Side-chain replacements in a minibinder against an HPr domain-containing protein

Our target is an HPr domain-containing protein, with this sequence: MKERKIRLQSVEDAKNFVKVTTECDFDVDLCDNSIIIDAKSIIGVLSMDLRHVLMVRYYGENEALEAFLDNHMNGIVKIA

Our starting design is a minibinder of 89 residues: NNHKTKKELLKGFRVLKAEIEKSLATGKINKEVKEKTLRFFVKISSNPYFSKFDQRAIKNAPKQKEKPGVSDRKVLKRALRIIEFLISQ

Here is the predicted structure of the unmutated complex.
């Protein structure tokens, strides 16, 4: 199991995250303490408190997911 | 089947949006608006308009697992964010 920290700073970040997670062949969870939702659900992701640093949990490998997580780790967003 | 059309769903969301906004603006949360909102989300959660991933999430999204101290205001603000997203699609 991989666990990665992420911050989604906007609804647009959330939309882009879900586009990436839906391409994964494996389940992806988004977690905030005891709250766990399916990261493939845009409604589920939008229900989270996006001001928080969230945890992404999964078993598997996907290049686009890893790249997205690297760019949004702990609220860090690469510009251009 | 008994499912609402996309047009009917959006109409329902717009009605709820107006009611939620009114409740939030008064500063005194109307519990009937909260309950109506939660019931609507549960009722529509099986609608095939939503992906199977979203169907599960919609049922509980405004409420989530309630934490101690989660206010009706927070529930309604969360519901409003989701509704505004759905209307914008």
């Amino acid at each position: 199991m991989k666990e990665r920290k992420i911050r989604l700073q906007s609804v647009e970040d959330a939309k882009n995250f879900v586009k990436v997670t839906t391409e994964c062949d494996f389940d992806v969870d988004l977690c905030d303490n005891s709250i766990i939702i399916d990261a493939k659900s845009i409604i589920g992701v939008l229900s989270m408190d996006l001001r928080h640093v969230l945890m992404v949990r999964y078993y598997g490998e996907n290049e686009a997911l890893e790249a997205f997580l690297d760019n949004h780790m702990n609220g860090i967003v690469k510009i251009a | 089947n008994n499912h609402k059309t996309k047009k009917e769903l959006l109409k329902g969301f717009r009605v709820l949006k107006a009611e939620i906004e009114k409740s939030l603006a008064t500063g005194k949360i109307n519990k009937e608006v909260k309950e109506k909102t939660l019931r609507f989300f549960v009722k529509i959660s099986s609608n095939p308009y939503f992906s199977k991933f979203d169907q599960r999430a919609i049922k509980n999204a405004p409420k989530q697992k309630e934490k101690p101290g989660v206010s009706d205001r927070k529930v309604l603000k969360r519901a409003l964010r989701i509704i505004e997203f759905l209307i914008s699609q």

The site centres on a target helix carrying the hydrophobic I42, I43 and L46, with the polar S41 just before it and S47 at its far end. The binder meets it with its third and fourth helices. All the structures and outcomes we discuss are computed, and none has been checked by experiment. Each step makes replacements in the parent sequence, meaning the best design so far, and is judged against it.

We begin with F85L, in the binder's fourth helix, where the phenylalanine lies against the target's K15, I42, I43 and L46. Predicted affinity falls sharply. The variant has no reliable bound pose, but leucine is probably too small to cover the surface that the ring covers.

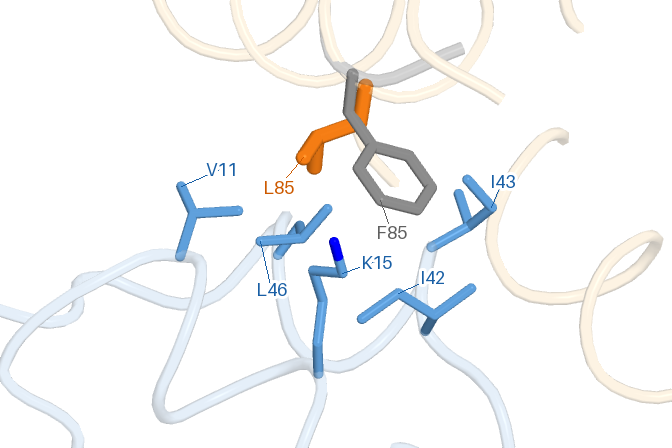
F85L laid onto the parent's pose, with the old side chain gray, the new one orange, and target residues including K15, I42, I43 and L46 blue. Only one of the repeated predictions is pictured each time, with dashes for its possible hydrogen bonds; some don't hold up in repeat predictions, and the text doesn't count them.

Step two combines D54K and A57S in the third helix. The aspartate hydrogen-bonds to target S41 and the backbone of I42 and I43, and both old residues touch target I43. The predicted loss is large, and no convincing complex emerges. Lysine may be unsuited to the start of a helix, where backbone NH groups need an acceptor, though we cannot separate the two replacements.

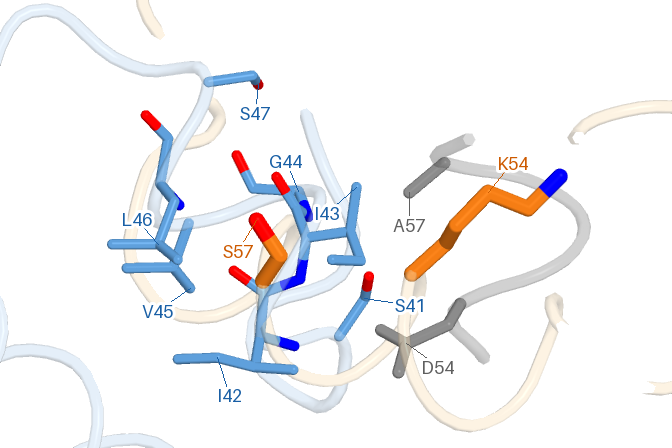
D54K and A57S laid onto the parent's pose, beside target residues S41 through S47.

Next comes F85Y, which adds a hydroxyl to the ring resting on target K15, I42, I43 and L46. Predicted affinity is about the same, so the parent stays. Tyrosine touches the same residues, suggesting that the shared ring is what matters.

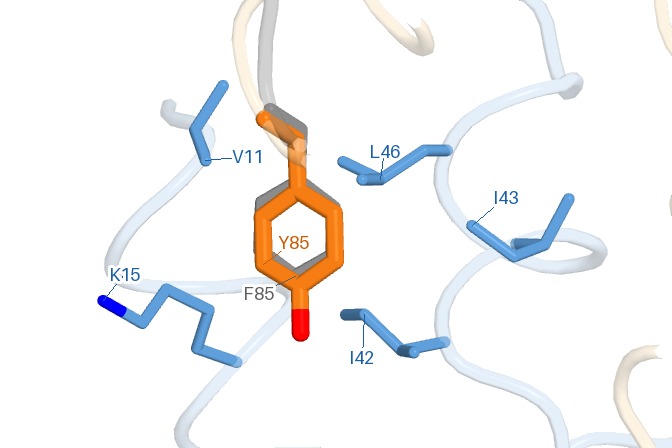
F85Y beside target K15, I42, I43 and L46.

Step four pairs F85W, at that same patch, with Q64A in the third helix, where glutamine touches target I35 and hydrogen-bonds to target S47. Together they are expected to hurt badly. The binder cannot be placed with confidence; an oversized ring, lost hydrogen bonds or both could be responsible.

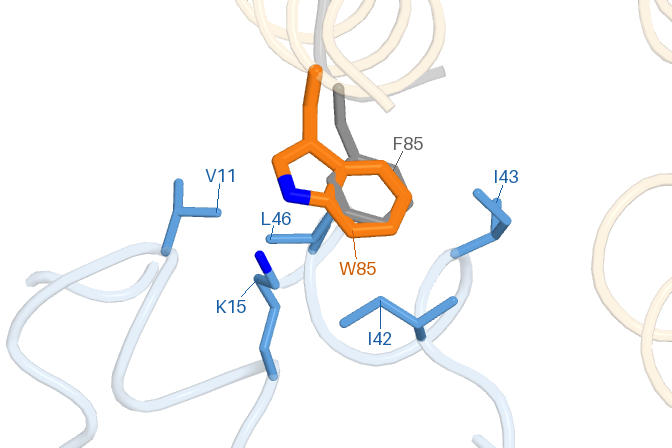
F85W laid onto the parent's pose, near target K15, I42, I43 and L46.

Step five, P68M, replaces a third-helix proline that has no steady contact with the target. Predicted affinity rises sharply, and this becomes the parent sequence. Methionine reaches target S34 and I35. The interface also shifts: binder F50 meets target I43 and binder Q64 bonds to the backbone of target I36, while some earlier contacts go. The longer side chain plausibly adds packing, and removing proline may also relax the helix.

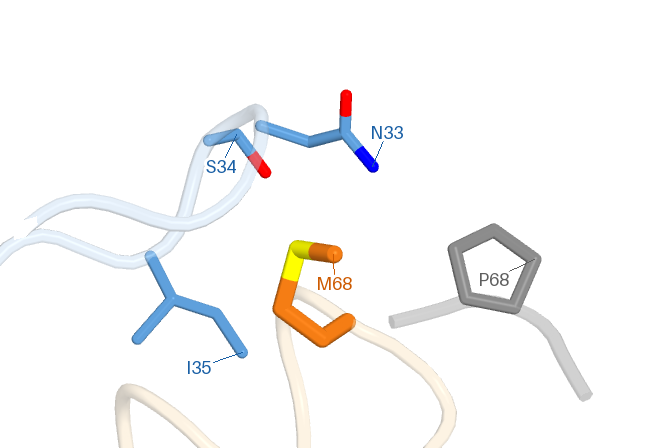
P68M near target N33, S34 and I35, with the old binder laid onto the new pose.

Now take D54L, at the aspartate bonded to target S41 and the backbone of I42 and I43. We see a large predicted loss, with no dependable pose. Leucine is similar in size but its side chain cannot hydrogen-bond, which points to the importance of those polar contacts.

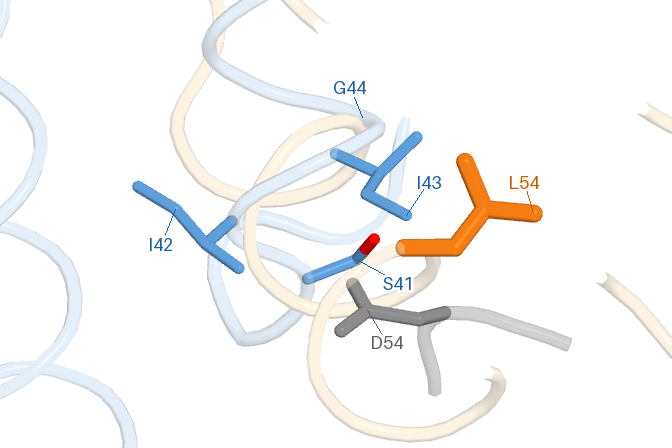
D54L laid onto the parent's pose, beside target S41, I42 and I43.

Step seven is K65F, at a third-helix lysine that makes no lasting target contact. The predicted gain is large, and we carry it forward. The ring settles against target S47, while binder R78 gains a hydrogen bond to that serine's backbone and binder R81 packs against target L46. Binder M68 loses touch with target S34. The ring probably fills out the interface and steadies its neighbours.

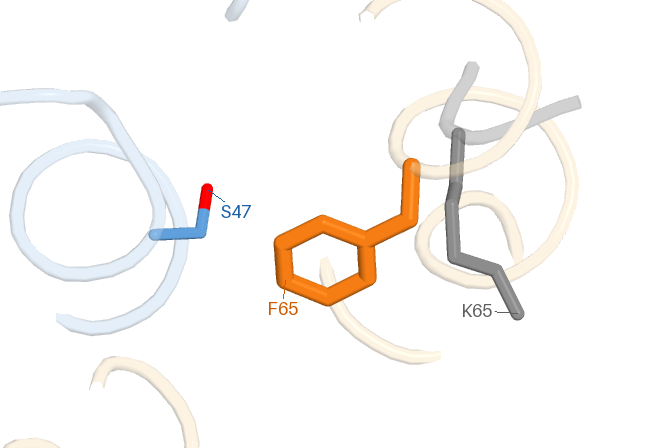
K65F beside target S47.

In step eight, L86H changes a fourth-helix leucine that rests on target I43. Predicted affinity falls. Histidine still reaches I43, but a polar ring is likely a poorer partner for that hydrocarbon side chain.

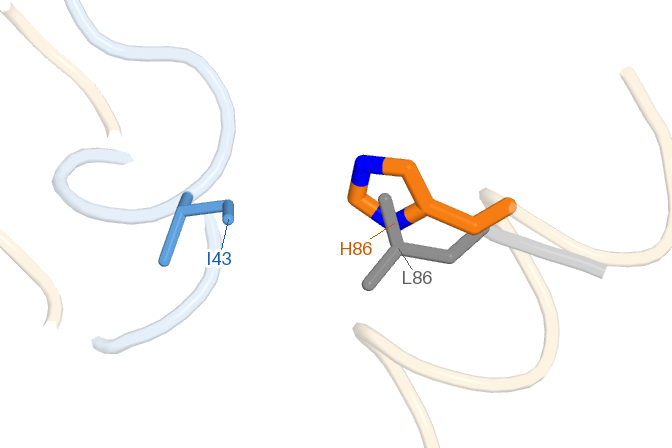
L86H beside target I43.

With D54N, an amide replaces the carboxylate that bonds to target S41 and the backbone of I42 and I43. This is expected to hurt, even though the hydrogen bonds survive. A likely reason is charge, since a negative side chain suits the partially positive start of a helix better than a neutral one.

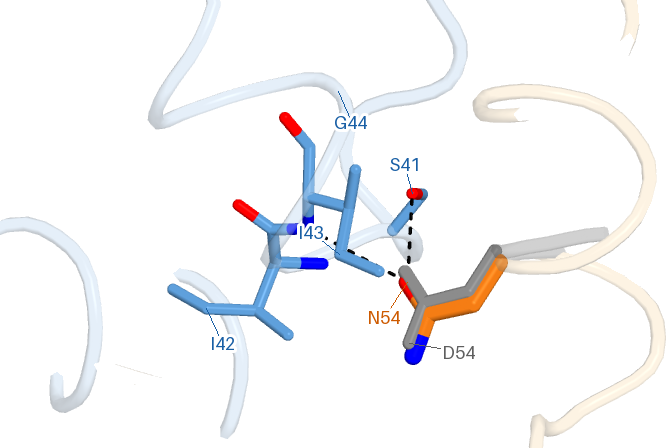
D54N beside target S41, I42 and I43.

Step ten, F53Y, alters a third-helix ring lying on target K40 and S41. Predicted affinity hardly moves, and the parent is retained. Tyrosine keeps those contacts, and its hydroxyl appears to add nothing.

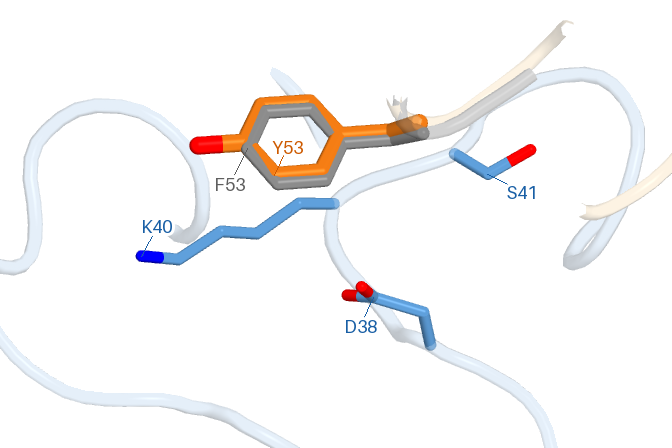
F53Y near target D38, K40 and S41.

Step eleven makes D54L in the parent that now carries F65, where the aspartate still bonds to target S41, I42 and I43. Predicted affinity drops steeply, and no reliable pose is found. The added packing elsewhere apparently cannot make up for those hydrogen bonds.

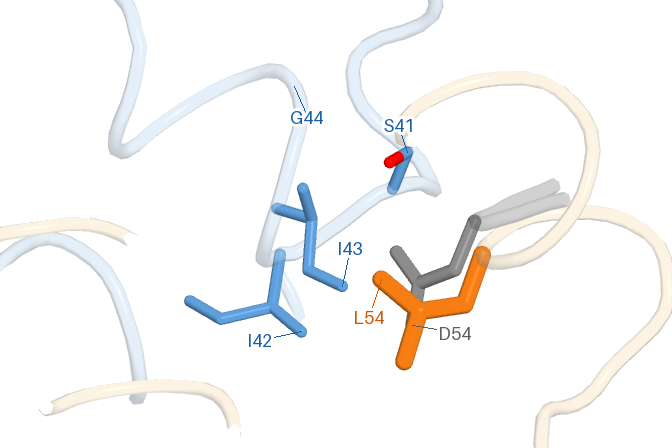
D54L laid onto the parent's pose, near target S41 through G44.

Step twelve changes two neighbours, with F53Q and D54W. The phenylalanine touches target K40 and S41, and the aspartate caps the target helix at I42 and I43. The result is a heavy predicted loss, leaving the binding geometry uncertain. Earlier steps make the loss of aspartate the main suspect, though this pair alone cannot show it.

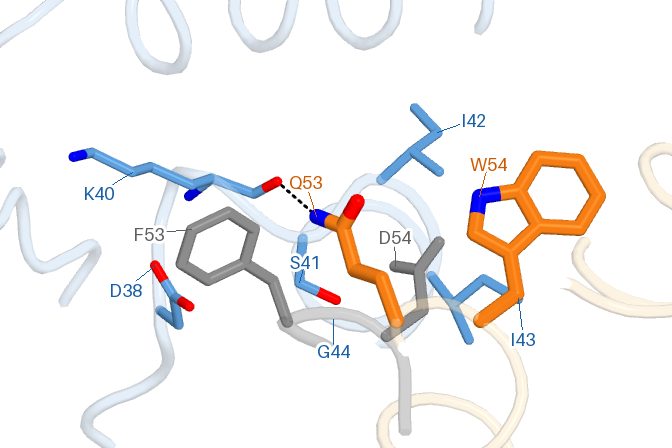
D54W and F53Q near target K40, S41, I42 and I43.

Step thirteen combines I58L, at a third-helix contact with target I43, and K74E, at a fourth-helix lysine close to the target's positively charged R51. Predicted affinity rises, and both replacements join the parent sequence. Leucine keeps the I43 contact, and binder A57 regains its own. Glutamate forms a salt bridge with R51, although it also sits near the target's negative D49. Turning repulsion into attraction is a plausible explanation, but neither replacement is tested alone.

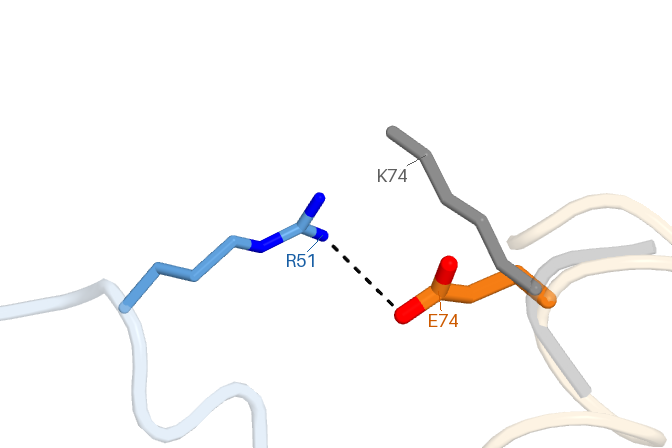
K74E beside target R51.

Now we see F53Q by itself, removing the ring from target K40 and S41. Predicted affinity holds level, and the parent stands. Glutamine touches both residues and also target D38. An aromatic ring seems unnecessary here, which further implicates D54W in step twelve.

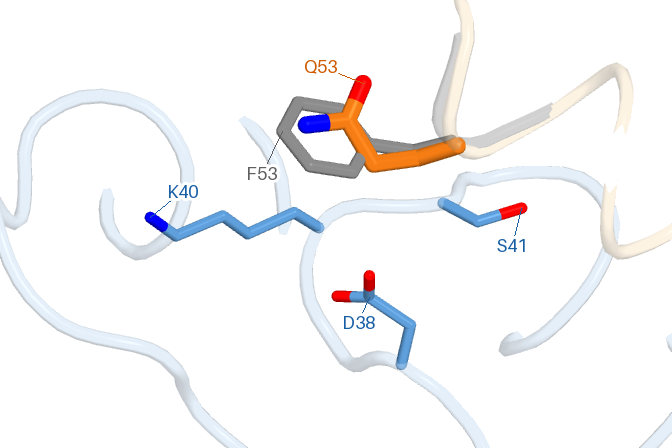
F53Q near target D38, K40 and S41.

Step fifteen pairs F53P, at the contact with target K40 and S41, with M68E, at the methionine touching target I35. There is no clear predicted gain or loss, so neither is kept. Both new residues preserve those contacts, though glutamate lies near the target's acidic D32 and D49. Perhaps its methylene groups supply enough packing.

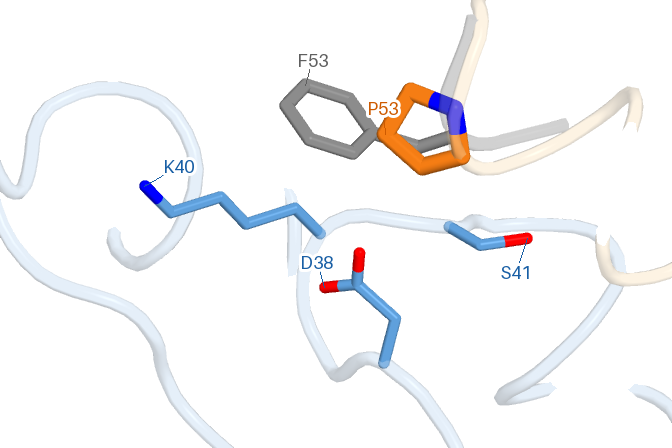
F53P near target D38, K40 and S41.

In step sixteen, K34M changes a second-helix lysine with no steady target contact, and F85Y changes the ring on target K15, I42 and L46. The pair is expected neither to help nor to hurt, and is set aside. Methionine finds no partner and tyrosine keeps the ring's contacts, consistent with step three.

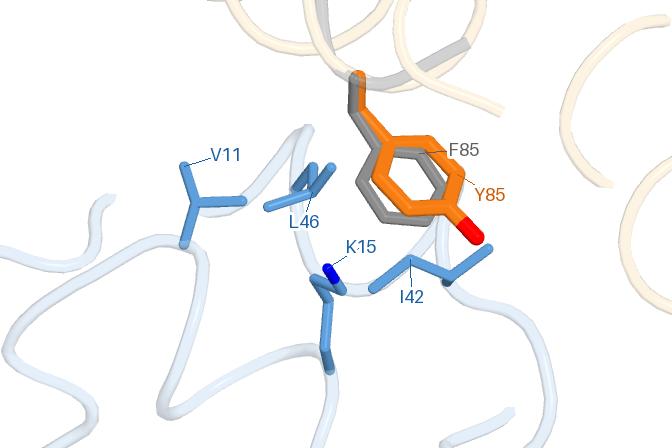
F85Y beside target V11, K15, I42 and L46.

Step seventeen isolates F53P, again where phenylalanine meets target K40 and S41. Predicted affinity is essentially unchanged, and we keep the parent. Proline touches the same residues, and is probably tolerated because it sits near the start of its helix.

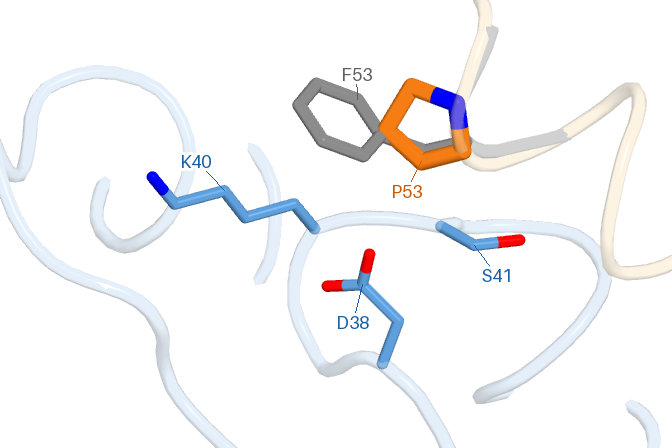
F53P beside target D38, K40 and S41.

Step eighteen joins A18E, at a first-helix alanine without a stable target contact, to M68E, at the contact with target I35. Predicted affinity stays about level, so the parent remains. Binder E18 finds no partner, while E68 packs against target I35 despite the nearby target D32. This suggests that the gain in step five does not require methionine specifically.

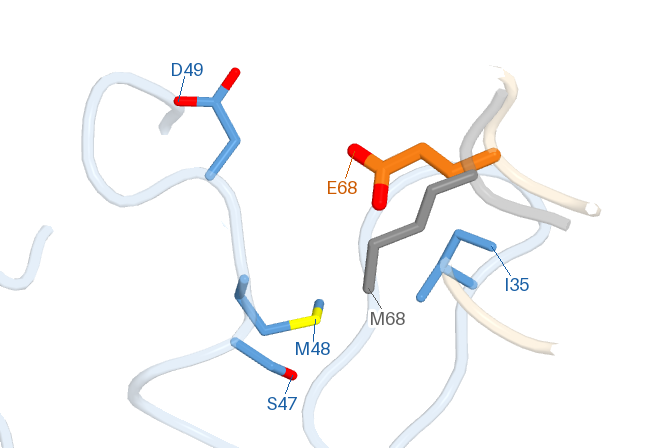
M68E near target I35, S47, M48 and D49.

Step nineteen is R81A, in the fourth helix. The arginine lies against target V11, L46 and L50 and hydrogen-bonds to the backbone of target L46 and M48. Predicted affinity falls. Alanine makes no steady contact, presumably because it has neither the reach nor the hydrogen-bond donors.

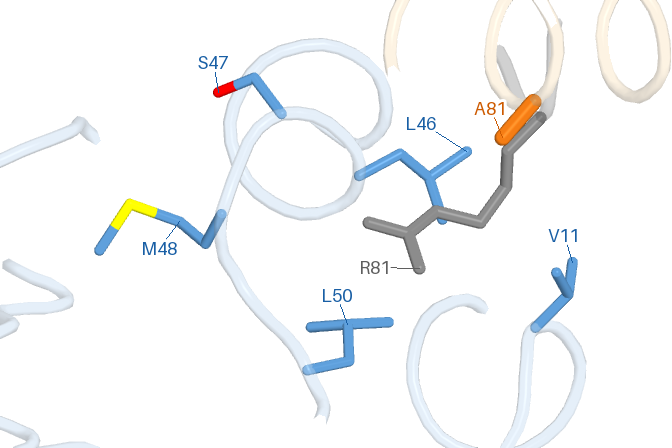
R81A near target V11, L46, M48 and L50.

The best design overall is therefore the one from step thirteen, carrying I58L, K65F, P68M and K74E. It has a confidently modelled interface and a large predicted gain over the start. Here is its sequence: NNHKTKKELLKGFRVLKAEIEKSLATGKINKEVKEKTLRFFVKISSNPYFSKFDQRALKNAPKQFEKMGVSDREVLKRALRIIEFLISQ

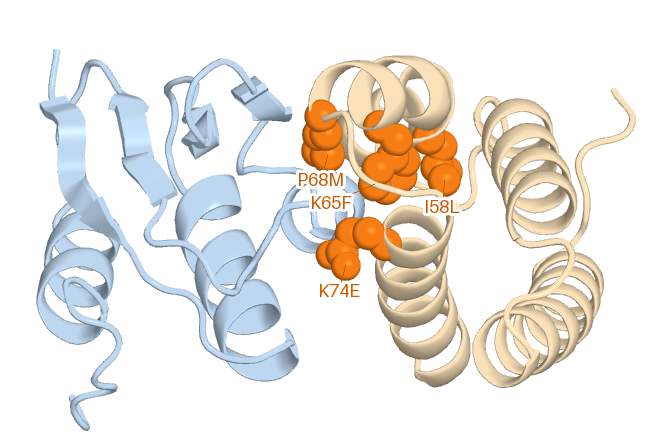
The whole final complex, with the target pale blue, the binder pale orange, and side chains that differ from the start as orange spheres.

So what does this target want from a binder? The predictions favor aspartate at binder position 54, capping the target helix beside S41, and phenylalanine or tyrosine at 85, against target K15, I42 and L46. They favor arginine at 81 to reach the target backbone, and hydrophobic side chains at 58 and 86 around target I43. Beyond this core, they favor phenylalanine at 65 against target S47, a long side chain at 68 to meet target I35, and possibly glutamate at 74 facing target R51, which is seen only together with leucine at 58.

Binder position 53 accepts very different side chains. The choices to avoid, on these predictions, are giving up the aspartate at 54, even for asparagine, and placing leucine at 85, histidine at 86, alanine at 81, lysine at 65 or proline at 68.